User: The target is small ribosomal subunit protein bS6 from Nitrospinota.

Target sequence: MRSYQSVLILKPDLDDTLVEKAAEKVDGYFKKYGGETLSVENWGKKRLAYRVRKNRFGIYLNIYHTCENEKLDELEKEYSLNENIIKFMVIRLTDKELERALARIAEAGKPAEEGEESDSDDDDKKDDKEAKKETVKEGSDDS

Starting binder: NNAEEKERRRFAMYKEFLQDLIEAALEKAKTKEQRRAAKRIRRRLKKVRTLKEVIELFRVFRDLLDEIRR

Predicted starting complex, target first:
Amino acid sequence: MRSYQSVLILKPDLDDTLVEKAAEKVDGYFKKYGGETLSVENWGKKRLAYRVRKNRFGIYLNIYHTCENEKLDELEKEYSLNENIIKFMVIRLTDKELERALARIAEAGKPAEEGEESDSDDDDKKDDKEAKKETVKEGSDDS
Amino acid sequence: NNAEEKERRRFAMYKEFLQDLIEAALEKAKTKEQRRAAKRIRRRLKKVRTLKEVIELFRVFRDLLDEIRR
């Protein structure tokens, strides 16, 4: 079993609910092939340099996951058959690359779940640093 | 034969995918250094001939992307 980064381009017209369902279906592929989802990031809608099936935009999902190495071809087939996935790239990760990626995502935090922050004492509440990364980014005045 | 054709298709798709990511990074680049780095990666992408080379170039690009999203 090996660790991978799958970057997917989804149809641009999917709303948040359909994007979530697409991610759940993809998680099902990983489980079918001996793996699991480790983390999902939505990189947002971006312009495509090459049009794919008349689409000029796509929704990018960045997924860290596991999968049996012998099953990568089958995973690629699942992606190709999925109506909502228009392009994909699967990159094998070293253990170092995976750890760094997951640490970066954990530091970025999840401020959208601040309500659970007050009730989740069994979480890393003492380390609430993840929830604060978004504020640092806001202070960078990137607009 | 089929294995070679499959790798060729994957190479073409990954190359286009990385091209899309590079163009998005150029749009979001905030400094001359970030823009120059993205353009250099774009030029290198035109010269890659194998799937392995595209993947290695993606690893280089990923570091730049992390800097831009910061």

Advisor: All structures and binding effects described here are computed predictions, not laboratory measurements.

User: Binder D20 pairs with target K87, touches L48 and hydrogen-bonds to the A49 and Y50 backbone, while binder E23 touches A49. What do D20Y and E23R do?

Advisor: Predicted affinity decreases, and the binder cannot be placed reliably. Losing aspartate's polar contacts may be responsible, though the two mutations are not separated.

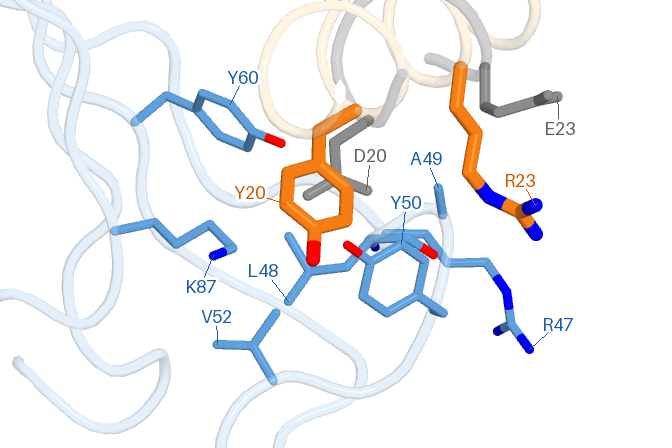
D20Y and E23R near target A49, Y50 and K87, with old side chains gray, new ones orange and target residues blue. Here and below, any dashes link polar atoms that lie close in one sampled model; the text counts only contacts that most of the models share.

User: What about D20N with F58I? F58 rests against target Q5, M89 and I91.

Advisor: This variant scores far below the parent sequence, with no dependable placement. Removing a salt bridge while shrinking a hydrophobic side chain probably weakens two anchors at once.

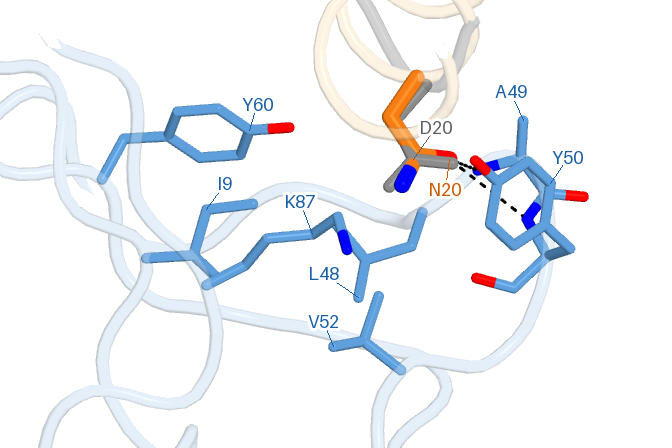
D20N beside target A49, Y50 and K87.

User: And K30H, in a binder loop with no lasting target contact?

Advisor: Predicted affinity is essentially unchanged. Histidine finds no steady partner either, and K30 stays.

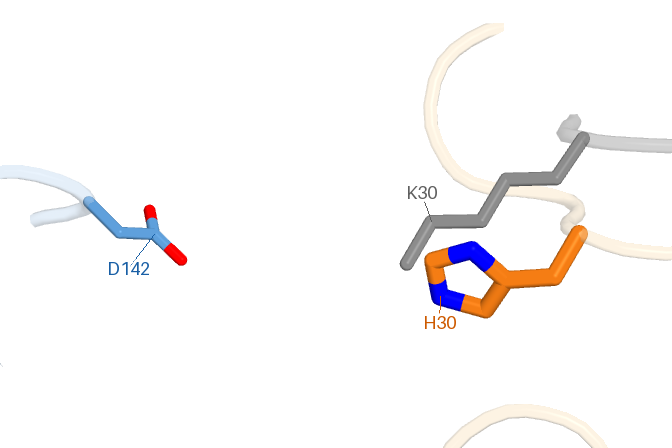
K30H with target D142.

User: Binder R10 forms salt bridges with target D73 and E76, and L65 touches target W43. How do R10E and L65E fare?

Advisor: They are predicted to destabilize the complex, whose arrangement becomes uncertain. Glutamate plausibly suits neither an acidic patch nor a tryptophan face.

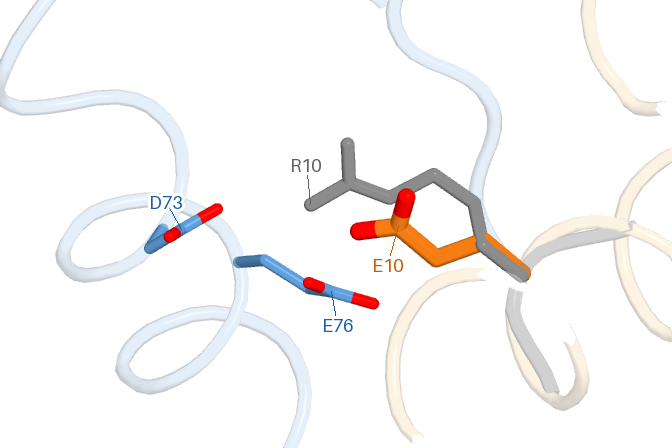
R10E overlaid on the earlier pose, near target D73 and E76.

User: What does F58Q do alone, replacing the ring against target Q5, M89 and I91?

Advisor: It gives a poorer predicted binder with no clear docking position. This largely nonpolar patch likely needs a hydrophobic partner.

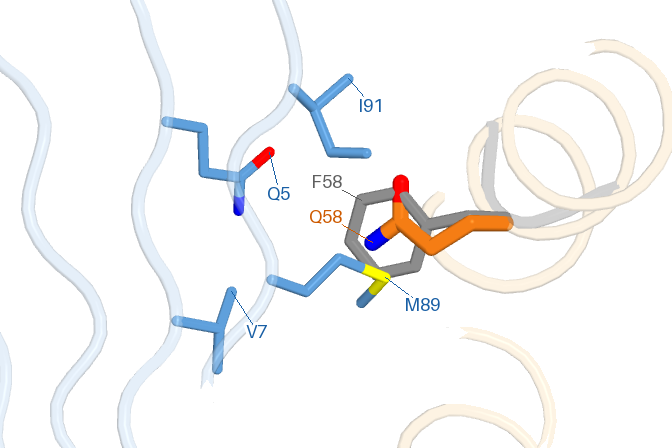
F58Q overlaid on the earlier pose, near target Q5, M89 and I91.

User: And L65F, at the leucine touching target W43?

Advisor: Predicted affinity increases, and this becomes the parent sequence. F65 still meets W43, where an aromatic ring may offer a broader packing surface.

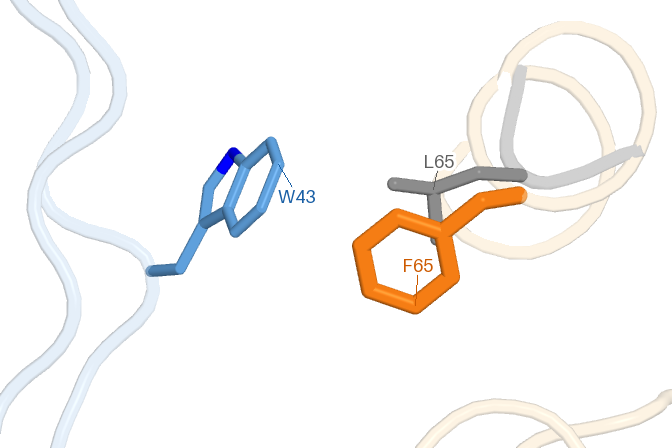
L65F beside target W43, with the old binder overlaid on the new pose.

User: Binder R10 now pairs with target E76. Binder R69 pairs with E41, touches W43 and lies near the positive R104. What about R10K with R69F?

Advisor: The pair is predicted to stabilize the complex and is kept. The binder shifts: K10 retains E76, F69 lies against target W43 and K46, and F65 leaves W43. Aromatic packing and reduced repulsion may help, but neither mutation can be credited alone.

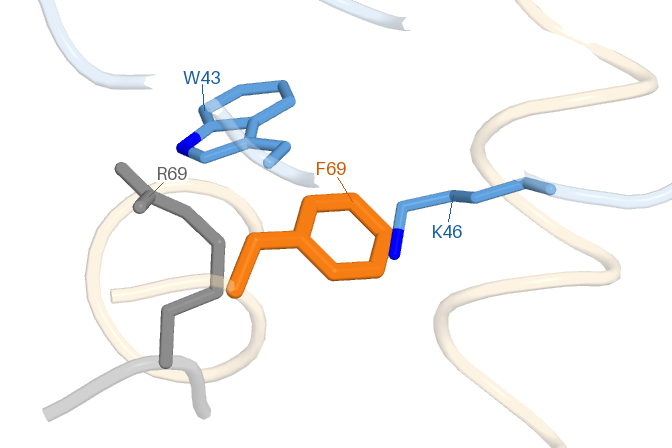
R69F near target W43 and K46, with the old binder overlaid on the new pose.

User: Binder Y14 touches target M89 and hydrogen-bonds to the V90 backbone, while R59 touches target I91 and pairs with E97. What follows from Y14F and R59K?

Advisor: Predicted affinity decreases sharply. In a shifted pose, F14 keeps M89 but loses the hydrogen bond, while K59 holds E97 and bonds to the target's R92 backbone. The missing hydroxyl is a plausible cause, though lysine may contribute.

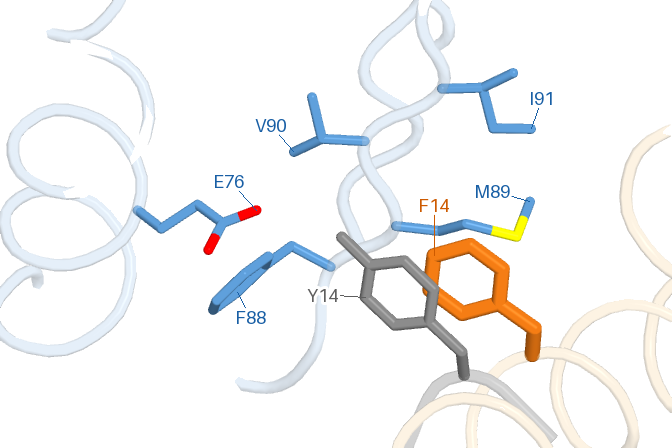
Y14F near target M89 and V90.

User: Binder K10 pairs with target E76, and R70 touches target A108 near R104. How about K10H and R70W?

Advisor: The variant scores below the parent sequence. H10 only grazes E76, while W70 meets target E41 and A108. The lost salt bridge may outweigh any added packing.

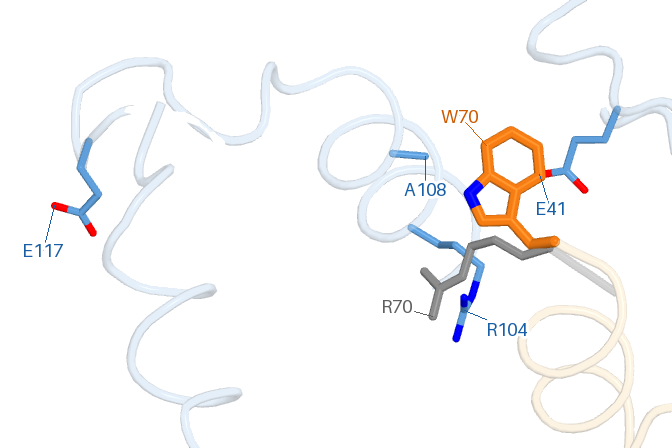
R70W near target E41, R104 and A108.

User: Binder T31 has no stable contact, whereas R62 hydrogen-bonds to target Q5 and pairs with E97. What do T31D and R62Y do?

Advisor: They are expected to reduce affinity. Y62 touches target W43 and hydrogen-bonds to N62 and Y64, while binder I55 and R59 leave target I91. The new contacts apparently fail to replace the old ones, although T31D's share is unknown.

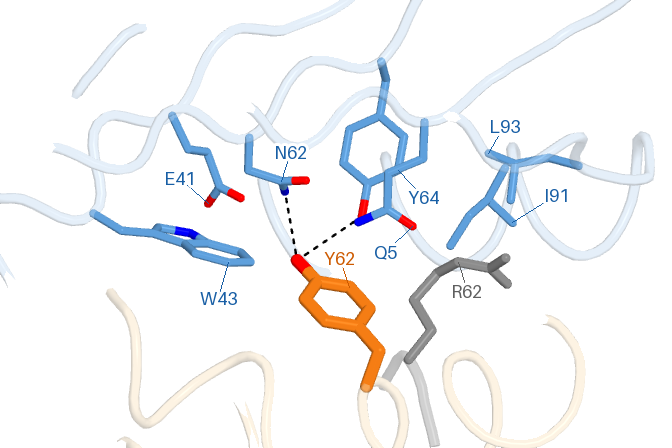
R62Y among target Q5, W43, N62 and Y64.

User: And R70Q alone, at the terminal arginine beside target R104 and A108?

Advisor: It makes a better predicted binder and is carried forward. Q70 only brushes those residues, so relief of repulsion from R104 is the likely benefit. Tryptophan also removes the charge, but comes with extra bulk and K10H.

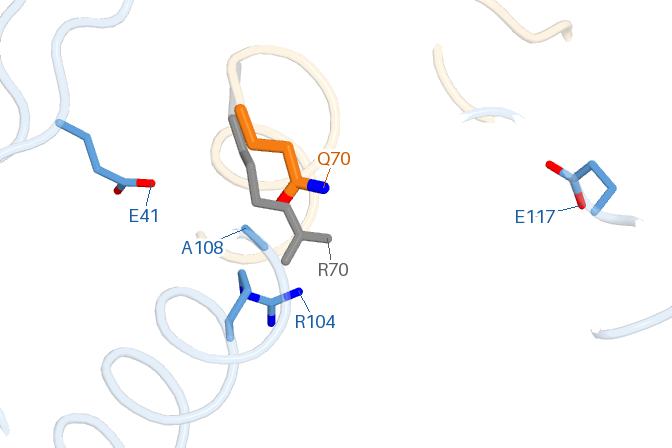
R70Q near target R104 and A108.

User: Binder I55 rests on target I91. What if I55T accompanies R62V, replacing the arginine that holds target Q5 and E97?

Advisor: This is predicted to destabilize the complex greatly. The binder moves, with T55 still on I91 and V62 scarcely reaching target Q5, W43 and Y64. Losing arginine's polar links probably matters, though threonine may also pack less well.

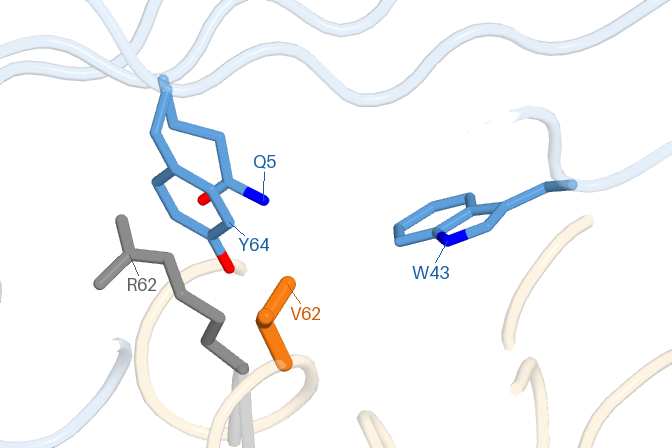
R62V near target Q5, W43 and Y64, with the old binder overlaid on the new pose.

User: Binder F17 nestles among target V7, L8, I9, Y60, K87, F88 and M89. What about F17E?

Advisor: It is a far poorer predicted binder. E17 stays in the pocket and hydrogen-bonds to the M89 backbone, but burying a charge among nonpolar groups likely costs much more than that bond returns.

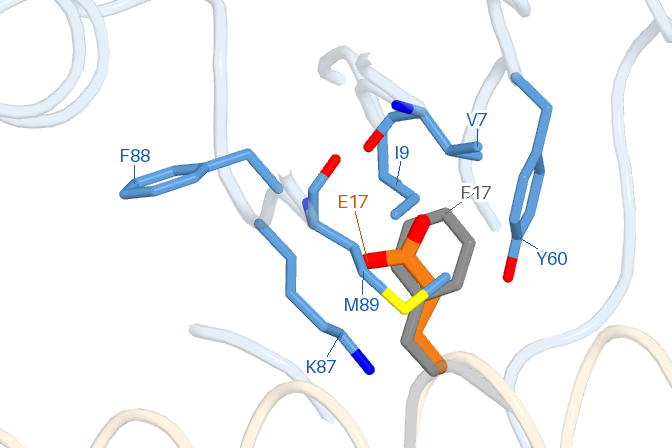
F17E among target V7, I9, F88 and M89, with the old binder overlaid on the new pose.

User: How does R62H fare alone, at the contact with target Q5 and E97?

Advisor: It scores far below the parent sequence. H62 keeps the Q5 hydrogen bond but loses the E97 salt bridge, suggesting that arginine's charge and reach matter. Tyrosine and valine lack that bridge too.

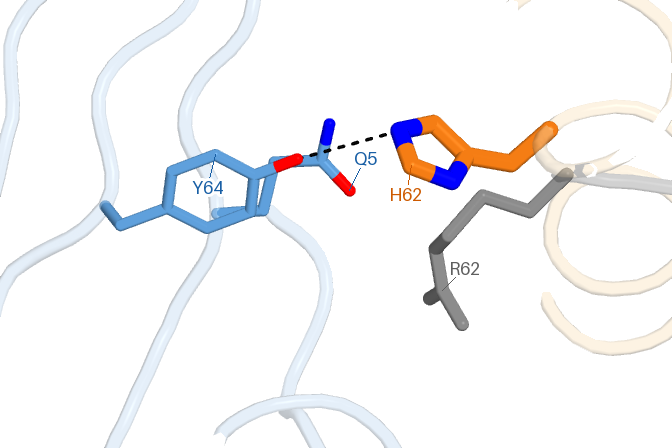
R62H near target Q5 and Y64, with the old binder overlaid on the new pose.

User: And R59K alone? R59 touches target I91, bonds to the R92 backbone and pairs with E97.

Advisor: Predicted affinity decreases. K59 preserves these contacts, but binder R62 loses its own bridge to E97. Arginine at 59 may let both side chains share that glutamate.

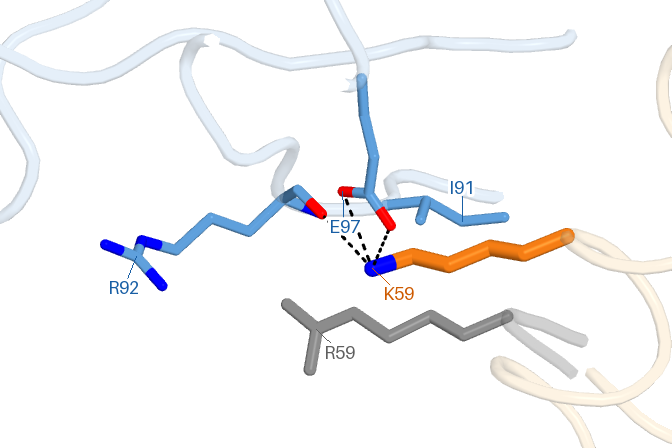
R59K beside target I91, R92 and E97.

User: Binder F17 fills the pocket around target I9 and M89, while K28 now has no persistent contact. What do F17I and K28M do?

Advisor: They are expected to enhance affinity, and both enter the parent sequence. I17 contacts target I9, K87, F88 and M89, while M28 skims target K46. As the binder repositions, D20 gains a hydrogen bond to target Y60 and E67 meets target R104. A smaller hydrophobic residue may let it settle better, but the mutations' effects are not isolated.

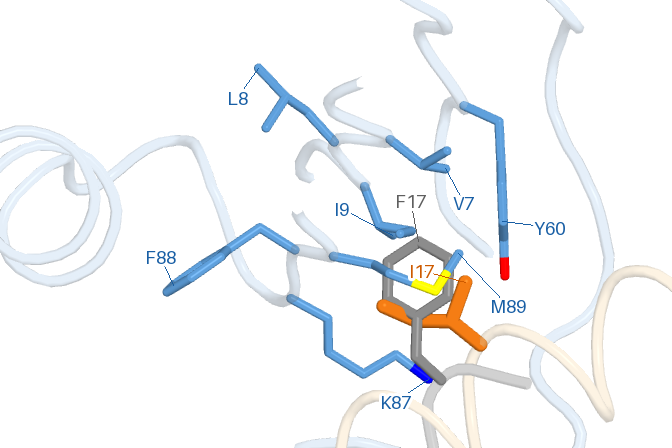
F17I among target I9, Y60, K87, F88 and M89.

User: What about Y14L, at the tyrosine that touches target M89 and bonds to the V90 backbone?

Advisor: The variant is a poorer predicted binder. L14 lies against target M89 and I91 but, like phenylalanine, cannot make the hydrogen bond. That again points to the hydroxyl.

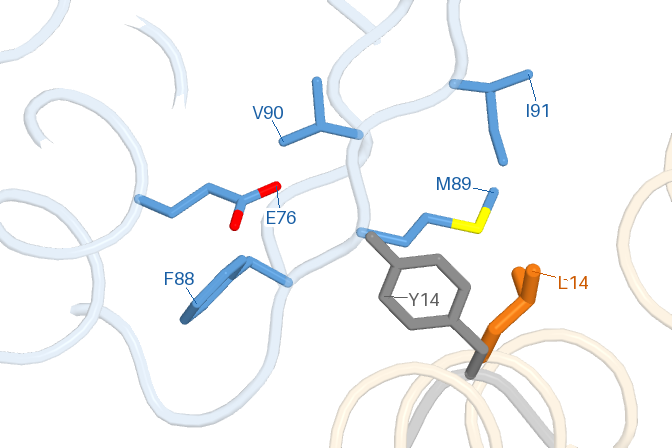
Y14L near target M89, V90 and I91.

User: Binder E16 leans on target Y50 and pairs with K87. What does E16D do?

Advisor: It scores about level with the parent sequence, so E16 stays. D16 hardly reaches either partner, and binder D20 loses its bond to target Y60. The contacts do not explain why this costs so little.

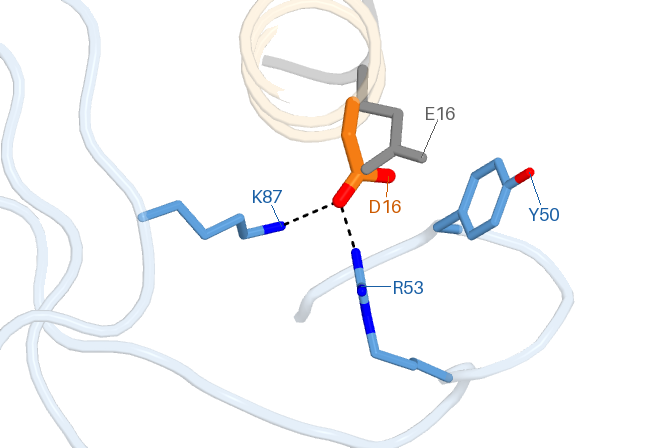
E16D near target Y50 and K87.

User: Which design is best overall?

Advisor: The one carrying R10K, F17I, K28M, L65F, R69F and R70Q is a far better predicted binder than the start, with a confidently modelled interface.

Its sequence: NNAEEKERRKFAMYKEILQDLIEAALEMAKTKEQRRAAKRIRRRLKKVRTLKEVIELFRVFRDLFDEIFQ

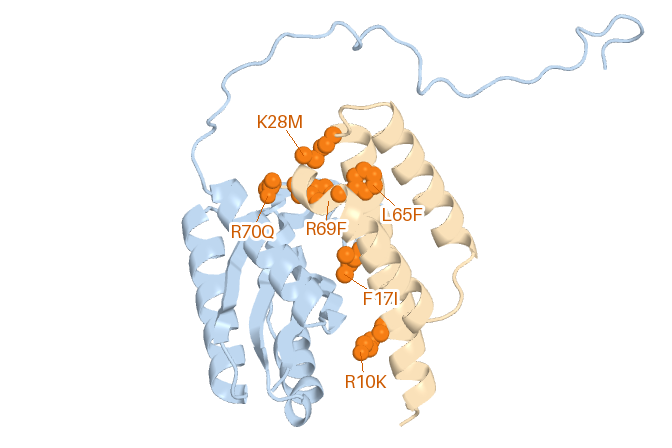
The final complex, with the target pale blue, the binder pale orange and side chains that differ from the start as orange spheres.

User: What does this target want from a binder?

Advisor: The predictions favor a hydrophobic center: binder I17 in the pocket by target I9 and M89, F58 over target M89 and I91, and aromatic rings at binder positions 65 and 69, the latter against target W43 and K46.

Around it, they favor specific polar partners: Y14 for the target's V90 backbone, D20 for target K87 and the A49 backbone, a positive residue at 10 for target E76, and arginines at 59 and 62 for target E97. Neutral Q70 suits the spot beside target R104. Support for the choices at 10, 20 and 69, and for isoleucine at 17, comes only from paired mutations.

They disfavor a buried charge at 17, a polar replacement at 58, losing the hydroxyl at 14, shortening either arginine that serves E97, and a positive side chain at 70.